# Minibinder mutations against a SPOR domain-containing protein

The target is a SPOR domain-containing protein from a Marinimicrobia bacterium.

Target sequence: MYKKKLSMKIIKIICSMFVLLSCNEQQIWQEIESGKTIKVFPKKFNITNSSNYIYKWSKPIGKNESKMDYNINHDKLLFTPISNGEYRITLEIENMMKEKVHEEIFFFNVINEKKNVSANKVVNDKKNKNEIIINNIYTIQVASWTSKDKAKEDMFELIELGFDTYIEEFYDSKNNIQRWRVRIGSFKNKELALKVKNKLSEFRGEDPWIAYIK

Starting binder: NDVSPEELEEMIVRAIRLLQELSYGFYELEAKYGGNPEFQKRSKAWQKVFKQLARRVREADKRGGEGASEAYRELEQLYEQLIQAFKELKSI

Predicted starting complex, target first:
Amino acid sequence: MYKKKLSMKIIKIICSMFVLLSCNEQQIWQEIESGKTIKVFPKKFNITNSSNYIYKWSKPIGKNESKMDYNINHDKLLFTPISNGEYRITLEIENMMKEKVHEEIFFFNVINEKKNVSANKVVNDKKNKNEIIINNIYTIQVASWTSKDKAKEDMFELIELGFDTYIEEFYDSKNNIQRWRVRIGSFKNKELALKVKNKLSEFRGEDPWIAYIK
Amino acid sequence: NDVSPEELEEMIVRAIRLLQELSYGFYELEAKYGGNPEFQKRSKAWQKVFKQLARRVREADKRGGEGASEAYRELEQLYEQLIQAFKELKSI
Repeated sequence: MYKKKLSMKIIKIICSMFVLLSCNEQQIWQEIESGKTIKVFPKKFNITNSSNYIYKWSKPIGKNESKMDYNINHDKLLFTPISNGEYRITLEIENMMKEKVHEEIFFFNVINEKKNVSANKVVNDKKNKNEIIINNIYTIQVASWTSKDKAKEDMFELIELGFDTYIEEFYDSKNNIQRWRVRIGSFKNKELALKVKNKLSEFRGEDPWIAYIK
Repeated sequence: NDVSPEELEEMIVRAIRLLQELSYGFYELEAKYGGNPEFQKRSKAWQKVFKQLARRVREADKRGGEGASEAYRELEQLYEQLIQAFKELKSI
């Protein structure tokens, strides 16, 4: 704490102390049970579609790293600690352009099963739910196929033409038929959807229609 | 060095997501800068790379994992080229 230094050293010390103080607010230690698998996922990154991002998980870091197991599954890390102690997991999230858009740090205190089985169960169940806010959006439905391959060909053709085209699986329970909907865009306003639909009409005529998703 | 079919499938999904994201991003840039002659010039270069990636993704998806290492490397190269071309487009 050589705090009498001025410019750059003071900034570095303040940043280090500020990081430590911020880590107190961000260092919410979760007590978890040795030998039990938990699901780790970002709590401070609210998005509608995690597949639009790249999730870069660290390995869990602790005193005895050889006595744990983990498995990374895109937006989730399954963590099975064996050795008691403190563990840290870091997550960096990038958009598809590889630009960093989020960073989160998870802190775990791993304890013996005998002492905290019931407490662990209650805390984990209630804290692991993500809140996903689904905004009202417009999309353009181009086709609905009963063949996934035909839907894929439609999608690739439209992607090559420069349309933001995706496939939505839809089960028609009324007719007991699986469908693959070919859709363009996720627009927040109808005017943008109409402009894109007008461009699409050069290739698909007037058959595409705008759907509203609540 | 060797690429599994599962790793290739992940690359295909990532490339499709990039193409989808950049289609939307291009529309927004076109709305802002579509009348700019430099934008129009860079758009042509960008569109060429975009179509190359789209076609190679489609071909890789059809092959079902055959030649996975070669396909993966081709997709990754085009993926990076497309990002670079889009950054140049944004720099207007």

Every structure and binding outcome here comes from prediction, and none has been measured.

## Helix 1 and the region around target D164

The first mutant, Y24K, is a poorer predicted binder than the starting design. Y24, on binder helix 1, rests its ring against target F187, whereas lysine only grazes target D164 and S186. Binder Q20 and Y79 pick up contacts with target T165 and K98, but a flexible, charged chain is probably a weak substitute for an aromatic pairing.

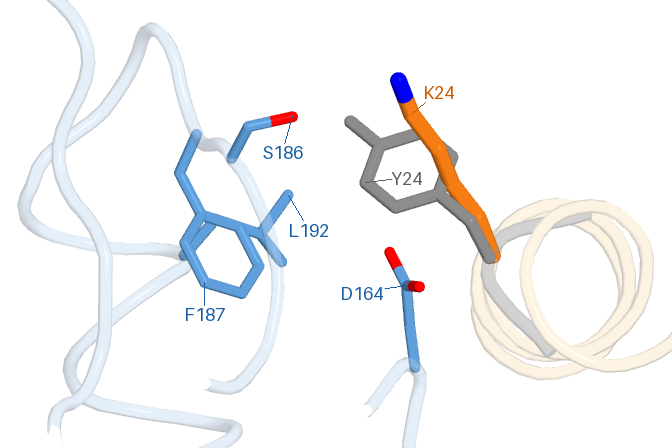
Y24K near target D164, S186, F187 and L192, with the old side chain gray, the new one orange and target residues blue. These views use one predicted model apiece and draw its polar contacts as dashes; the discussion ignores those that don't recur across predictions.

Q20G + F50I gives a far poorer predicted binder than the start, and no reliable complex emerges. Binder Q20 normally hydrogen bonds to the backbone of target T165, while F50, on helix 2, lies against target I159 and G162. Glycine has no side chain to make that bond and tends to weaken helices, and isoleucine lacks the flat ring. Either could be responsible.

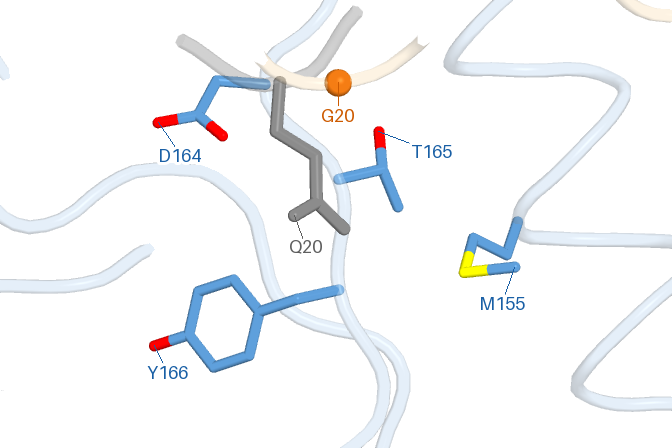
Q20G laid onto the earlier pose, with target M155, D164, T165 and Y166.

## Helix 2 and the target's E153–E160 helix

With F50Y + R58H we get a better predicted binder. Binder Y50 keeps the contacts with target I159 and G162, adds E160, and hydrogen bonds to the I159 backbone, something phenylalanine's side chain cannot do. Binder H58 stays against target F156 and replaces arginine's salt bridge to E153 with a hydrogen bond. Binder Y79 also gains contact with target K98. The new backbone bond is an appealing explanation, but neither mutation is tested alone. Both are carried forward in the new running best.

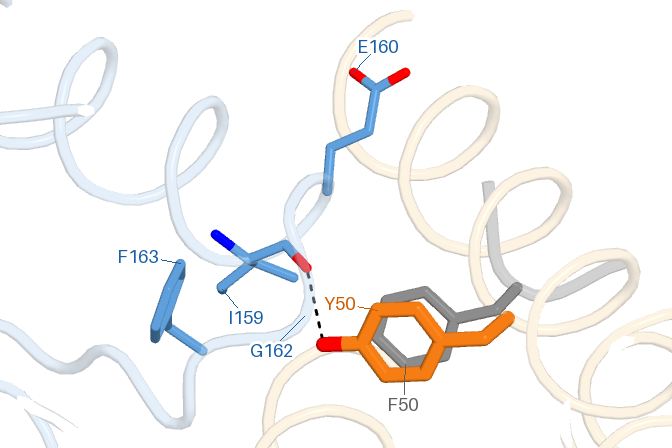
F50Y beside target I159, E160, G162 and F163.

Next is H58F + K87L, a far poorer predicted binder than the running best. Phenylalanine at binder position 58 still meets target F156 but cannot hydrogen bond to E153. On helix 3, K87 had touched target M97, and leucine finds no lasting partner. The binder also settles differently, with R14 leaving target I54 and both R17 and L18 leaving target M96. The lost polar bond may matter, though the two mutations cannot be separated.

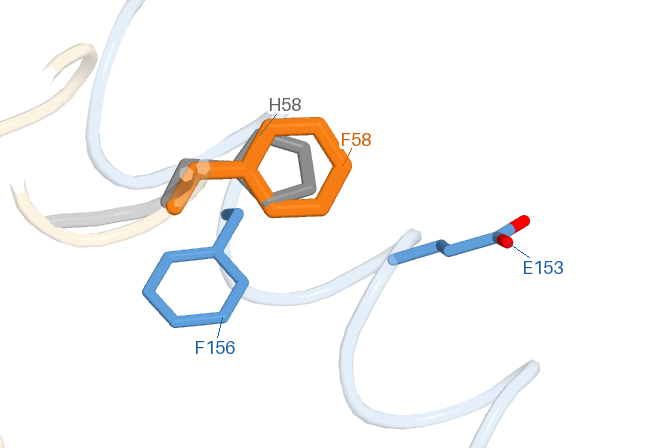
H58F with target E153 and F156, the old binder laid onto the new pose.

## Along the face of helix 1

L18F + E30A is a much poorer predicted binder, with no dependable placement on the target. In the running best, binder L18 touches target M96 and E30 forms a salt bridge with target K199. Alanine cannot make that charge pair, and phenylalanine may be too bulky for leucine's place, so there are plausible causes at both sites.

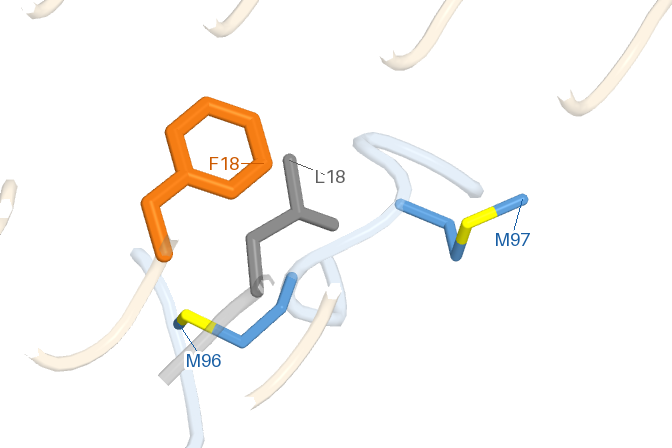
L18F laid onto the earlier pose, next to target M96 and M97.

L19Y on its own makes a far poorer predicted binder. Binder L19 has a hydrophobic contact with target I159, and with tyrosine there the model cannot place the binder confidently. A long, rigid ring with a polar tip probably does not fit the space leucine occupies.

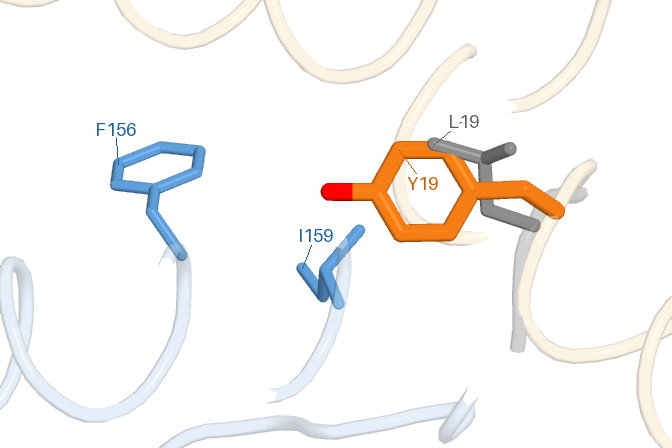
L19Y near target F156 and I159.

For L19W + E80D, the result is again a far poorer predicted binder with no trustworthy complex. Tryptophan puts still more bulk where binder L19 meets target I159. Binder E80, on helix 3, had lain against target K98 and formed a salt bridge with it, and aspartate keeps the charge with less reach. The tyrosine result suggests that the change at 19 could be enough, but E80D may contribute.

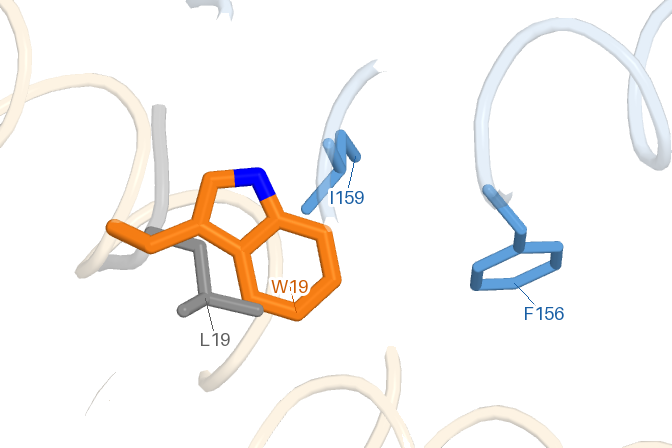
L19W laid onto the earlier pose, with target F156 and I159.

L19A + E80K also comes out as a much poorer predicted binder, its position on the target unresolved. Alanine removes most of the side chain that reached target I159, and lysine at binder position 80 puts a positive charge where glutamate paired with target K98. Position 19 may need a close size match, although the charge reversal clouds the evidence against a small residue.

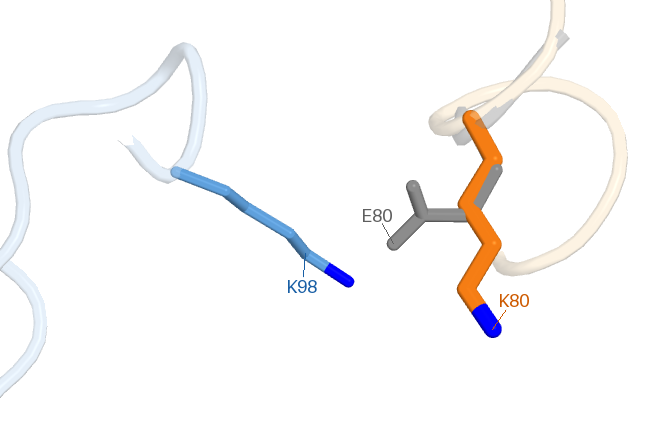
E80K laid onto the earlier pose, beside target K98.

Q20Y yields a far poorer predicted binder. The tyrosine lies across target D164, T165 and Y166, but glutamine's hydrogen bond to the T165 backbone is gone. The binder moves, losing the contacts of its R14 with target I54, Y50 with E160 and Y79 with K98. Broader local contact apparently does not repay the loss of a directional bond and the disturbance elsewhere.

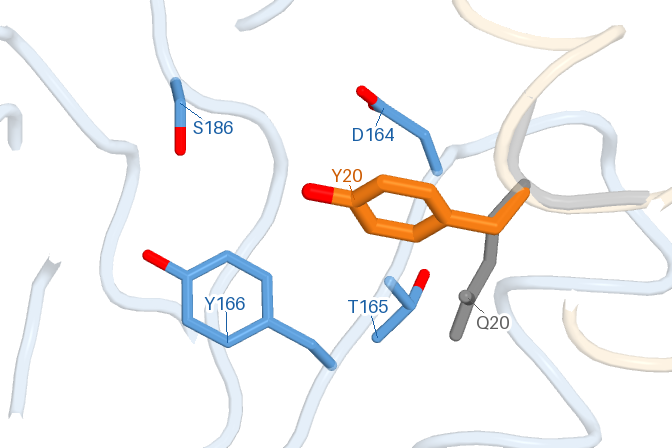
Q20Y with target D164, T165, Y166 and S186, the old binder laid onto the new pose.

The S23H mutant is a much poorer predicted binder than the running best. Binder S23 sits against target D164, and with histidine no credible bound arrangement appears. The likeliest reading is that helix 1 passes too close to the target here to admit a ring.

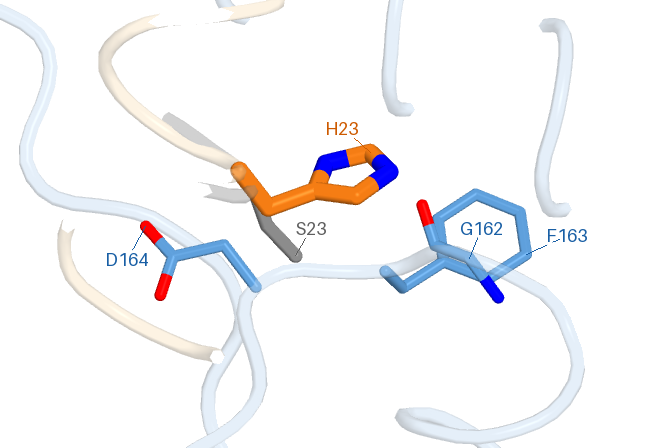
S23H near target G162, F163 and D164.

## Helix 2 and the target's M96 loop

Combining A54H + Y79N produces a far poorer predicted binder, and the docking becomes uncertain. Binder A54, on helix 2, sets its methyl group against target E160, where histidine may be crowded. Binder Y79, on helix 3, hydrogen bonds to the backbone of target M96 and touches K98, and asparagine is probably too short to do the same. Their separate effects are unknown.

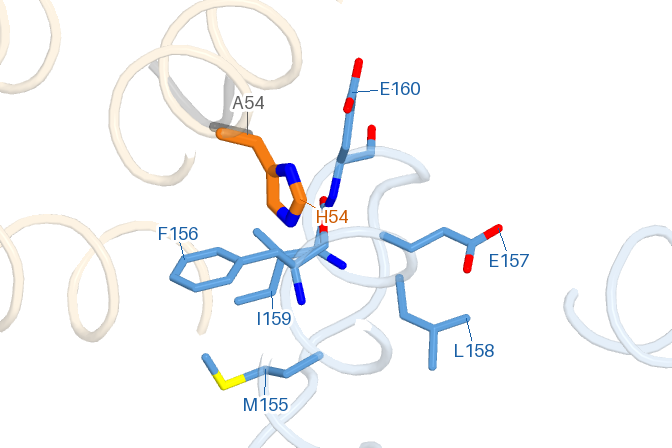
A54H laid onto the earlier pose, with target residues M155 through E160.

Y50D + D61I is likewise a far poorer predicted binder, without a convincing complex. Aspartate gives up the ring that covered target I159, E160 and G162, and brings a negative charge near E160. Further along helix 2, binder D61 had touched target F156 and formed a salt bridge with K152, which isoleucine cannot do. Both ends of this contact strip change at once, so neither can take the blame alone.

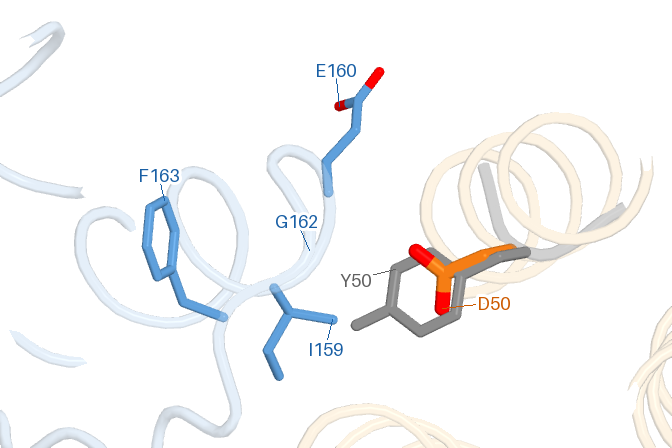
Y50D laid onto the earlier pose, beside target I159, E160, G162 and F163.

R17E makes for a poorer predicted binder. Arginine at this helix 1 position leans on target M96, while glutamate holds no consistent contact. The binder shifts, separating its R14 from target I54 and its Y79 from both the M96 backbone and K98. Arginine's long chain may help seat this edge of the interface, though length and charge change together here.

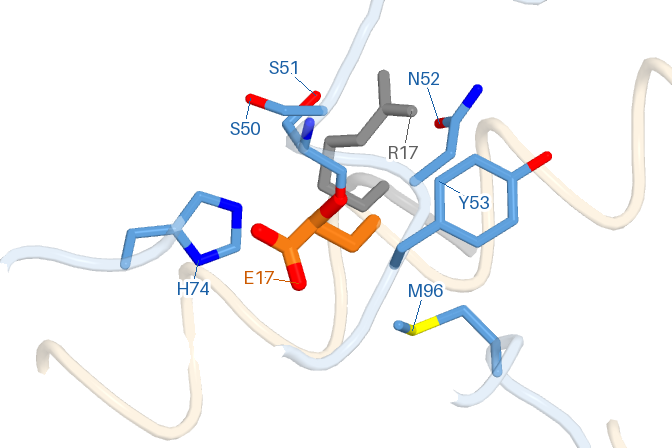
R17E among target S50, S51, N52, Y53, H74 and M96.

## Around target F163, M97 and K199

Y27W + H58L turns out to be a far poorer predicted binder. Binder Y27, on helix 1, hydrogen bonds to the backbone of target D164 and contacts D164, F187 and V196. Tryptophan keeps V196 but otherwise lies against F163 and K199, without that bond. Leucine at binder position 58 retains target F156 and loses the bond to E153. Each site keeps hydrophobic contact while giving up a polar anchor, and either loss could account for the result.

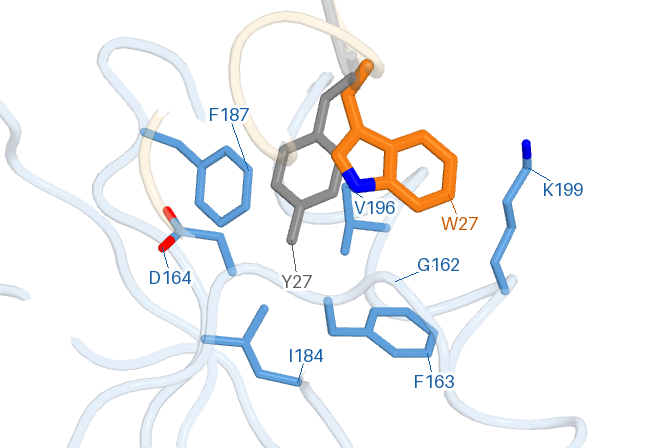
Y27W with target G162, F163, D164, I184, F187, V196 and K199.

Swapping in S23A gives a far better predicted binder. Serine touched target D164, and alanine touches both D164 and F163. The gain comes even though binder R14 loses target I54, and Y79 and E80 lose their contact and salt bridge with target K98. Alanine favors helices and has no hydroxyl to bury, so it may let helix 1 sit more snugly. That would also fit the histidine result, which points to a tight space. S23A joins F50Y and R58H in the running best.

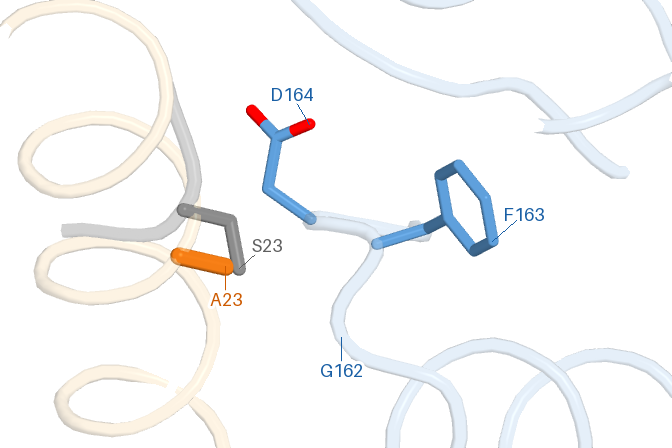
S23A near target G162, F163 and D164.

I83Y is neither a better nor a poorer predicted binder, coming out about level with the new running best. On helix 3, binder I83 only brushes target M97, whereas tyrosine lies against M97 and E99 and hydrogen bonds to E99. The added contacts do not explain the lack of improvement, and the mutation is not kept.

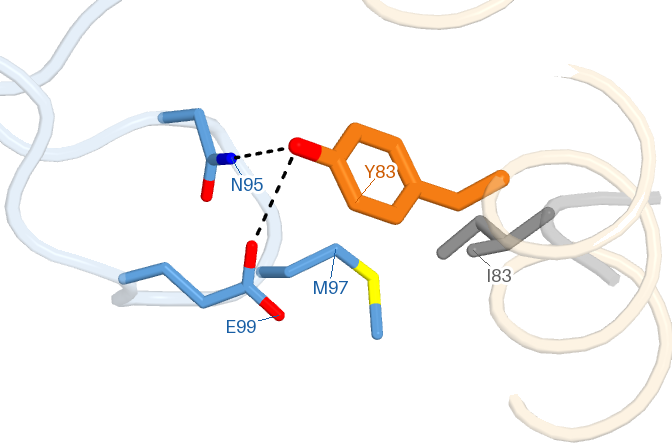
I83Y beside target N95, M97 and E99.

From Y27F + H58Y comes a far poorer predicted binder. In the running best, binder Y27 nestles among target F163, D164, F187, L192 and V196, hydrogen bonding to both the backbone and side chain of D164. Phenylalanine, lacking the hydroxyl, keeps only V196. Tyrosine at binder position 58 touches target F156 but makes no bond to E153. The binder repositions, bringing Y79 and E80 back to target K98 and I83 against M97, without making up the difference. The hydroxyl at 27 looks important, but this pair cannot prove it.

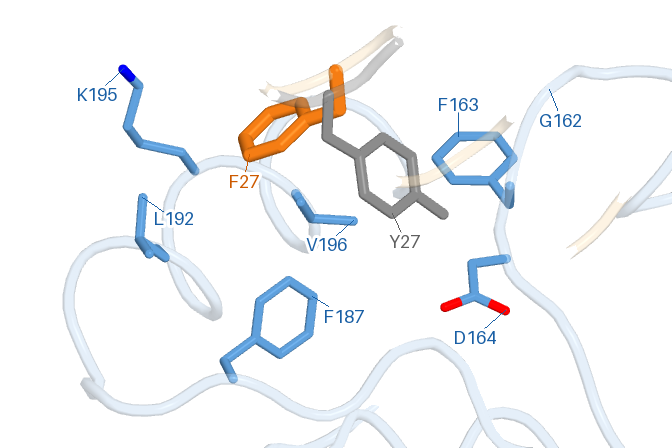
Y27F with target G162, F163, D164, F187, L192, K195 and V196.

E30N leaves a much poorer predicted binder. Glutamate at this helix 1 position forms a salt bridge with target K199, while the shorter, neutral asparagine keeps no regular contact with the target. As a single mutation, it is good evidence that the prediction depends on this charge pair, and it suggests E30A could have been enough to hurt the L18F + E30A mutant.

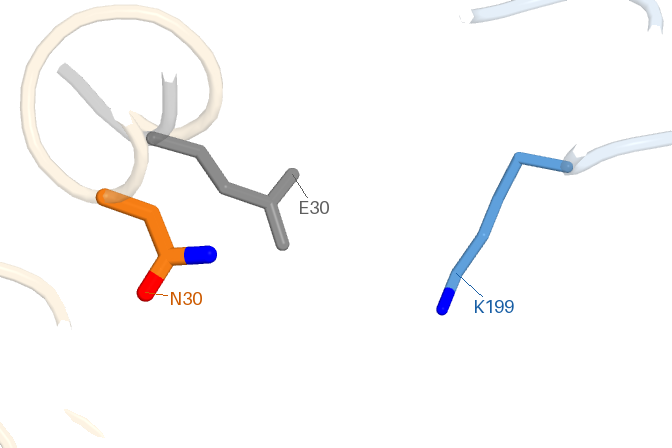
E30N near target K199.

## The whole interface

The best design overall carries S23A + F50Y + R58H. It is a far better predicted binder than the start, and its interface is modelled with confidence.

Final binder: NDVSPEELEEMIVRAIRLLQELAYGFYELEAKYGGNPEFQKRSKAWQKVYKQLARRVHEADKRGGEGASEAYRELEQLYEQLIQAFKELKSI

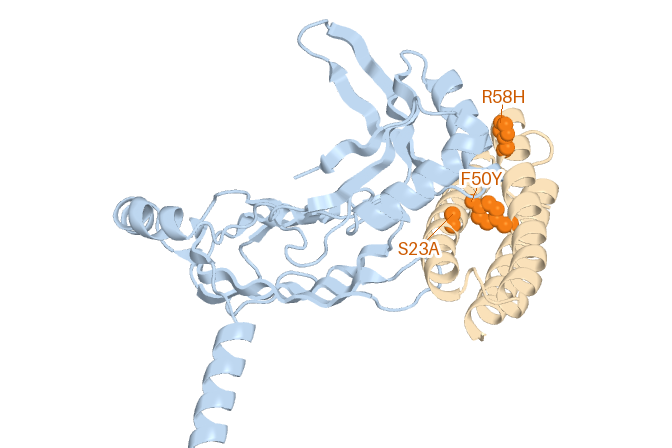
The final complex, with the target pale blue, the binder pale orange and the side chains that differ from the start as orange spheres.

## What this target wants

On binder helix 1, the predictions favor leucine at 19 against target I159, glutamine at 20 for the T165 backbone, and a small, nonpolar alanine at 23 against F163 and D164. They favor tyrosines at 24 and 27, whose rings meet target F187 and which hydrogen bond to S186 and D164 respectively. Glutamate at 30 pairs with target K199, and arginine at 17 reaches S51 and M96.

On helix 2, the favored combination is tyrosine at 50, bonded to the target's I159 backbone, and histidine at 58, touching F156 while bonding to E153. Alanine at 54 and aspartate at 61, the partner of target K152, belong to the same strip, though the evidence for all four comes from paired mutations. Binder I16 and V57 against target F156, and R55 paired with E160, are present but untested. Helix 3 offers Y79's bond to the target's M96 backbone, and extra contact from position 83 brings no predicted gain.

The predictions argue against rings at binder positions 19, 20 and 23, lysine at 24, glutamate at 17 and losing the acid at 30. Be wary too of trading a hydrogen bond for bulk, since every mutant that loses the bond at 20, 27 or 58 is a far poorer predicted binder.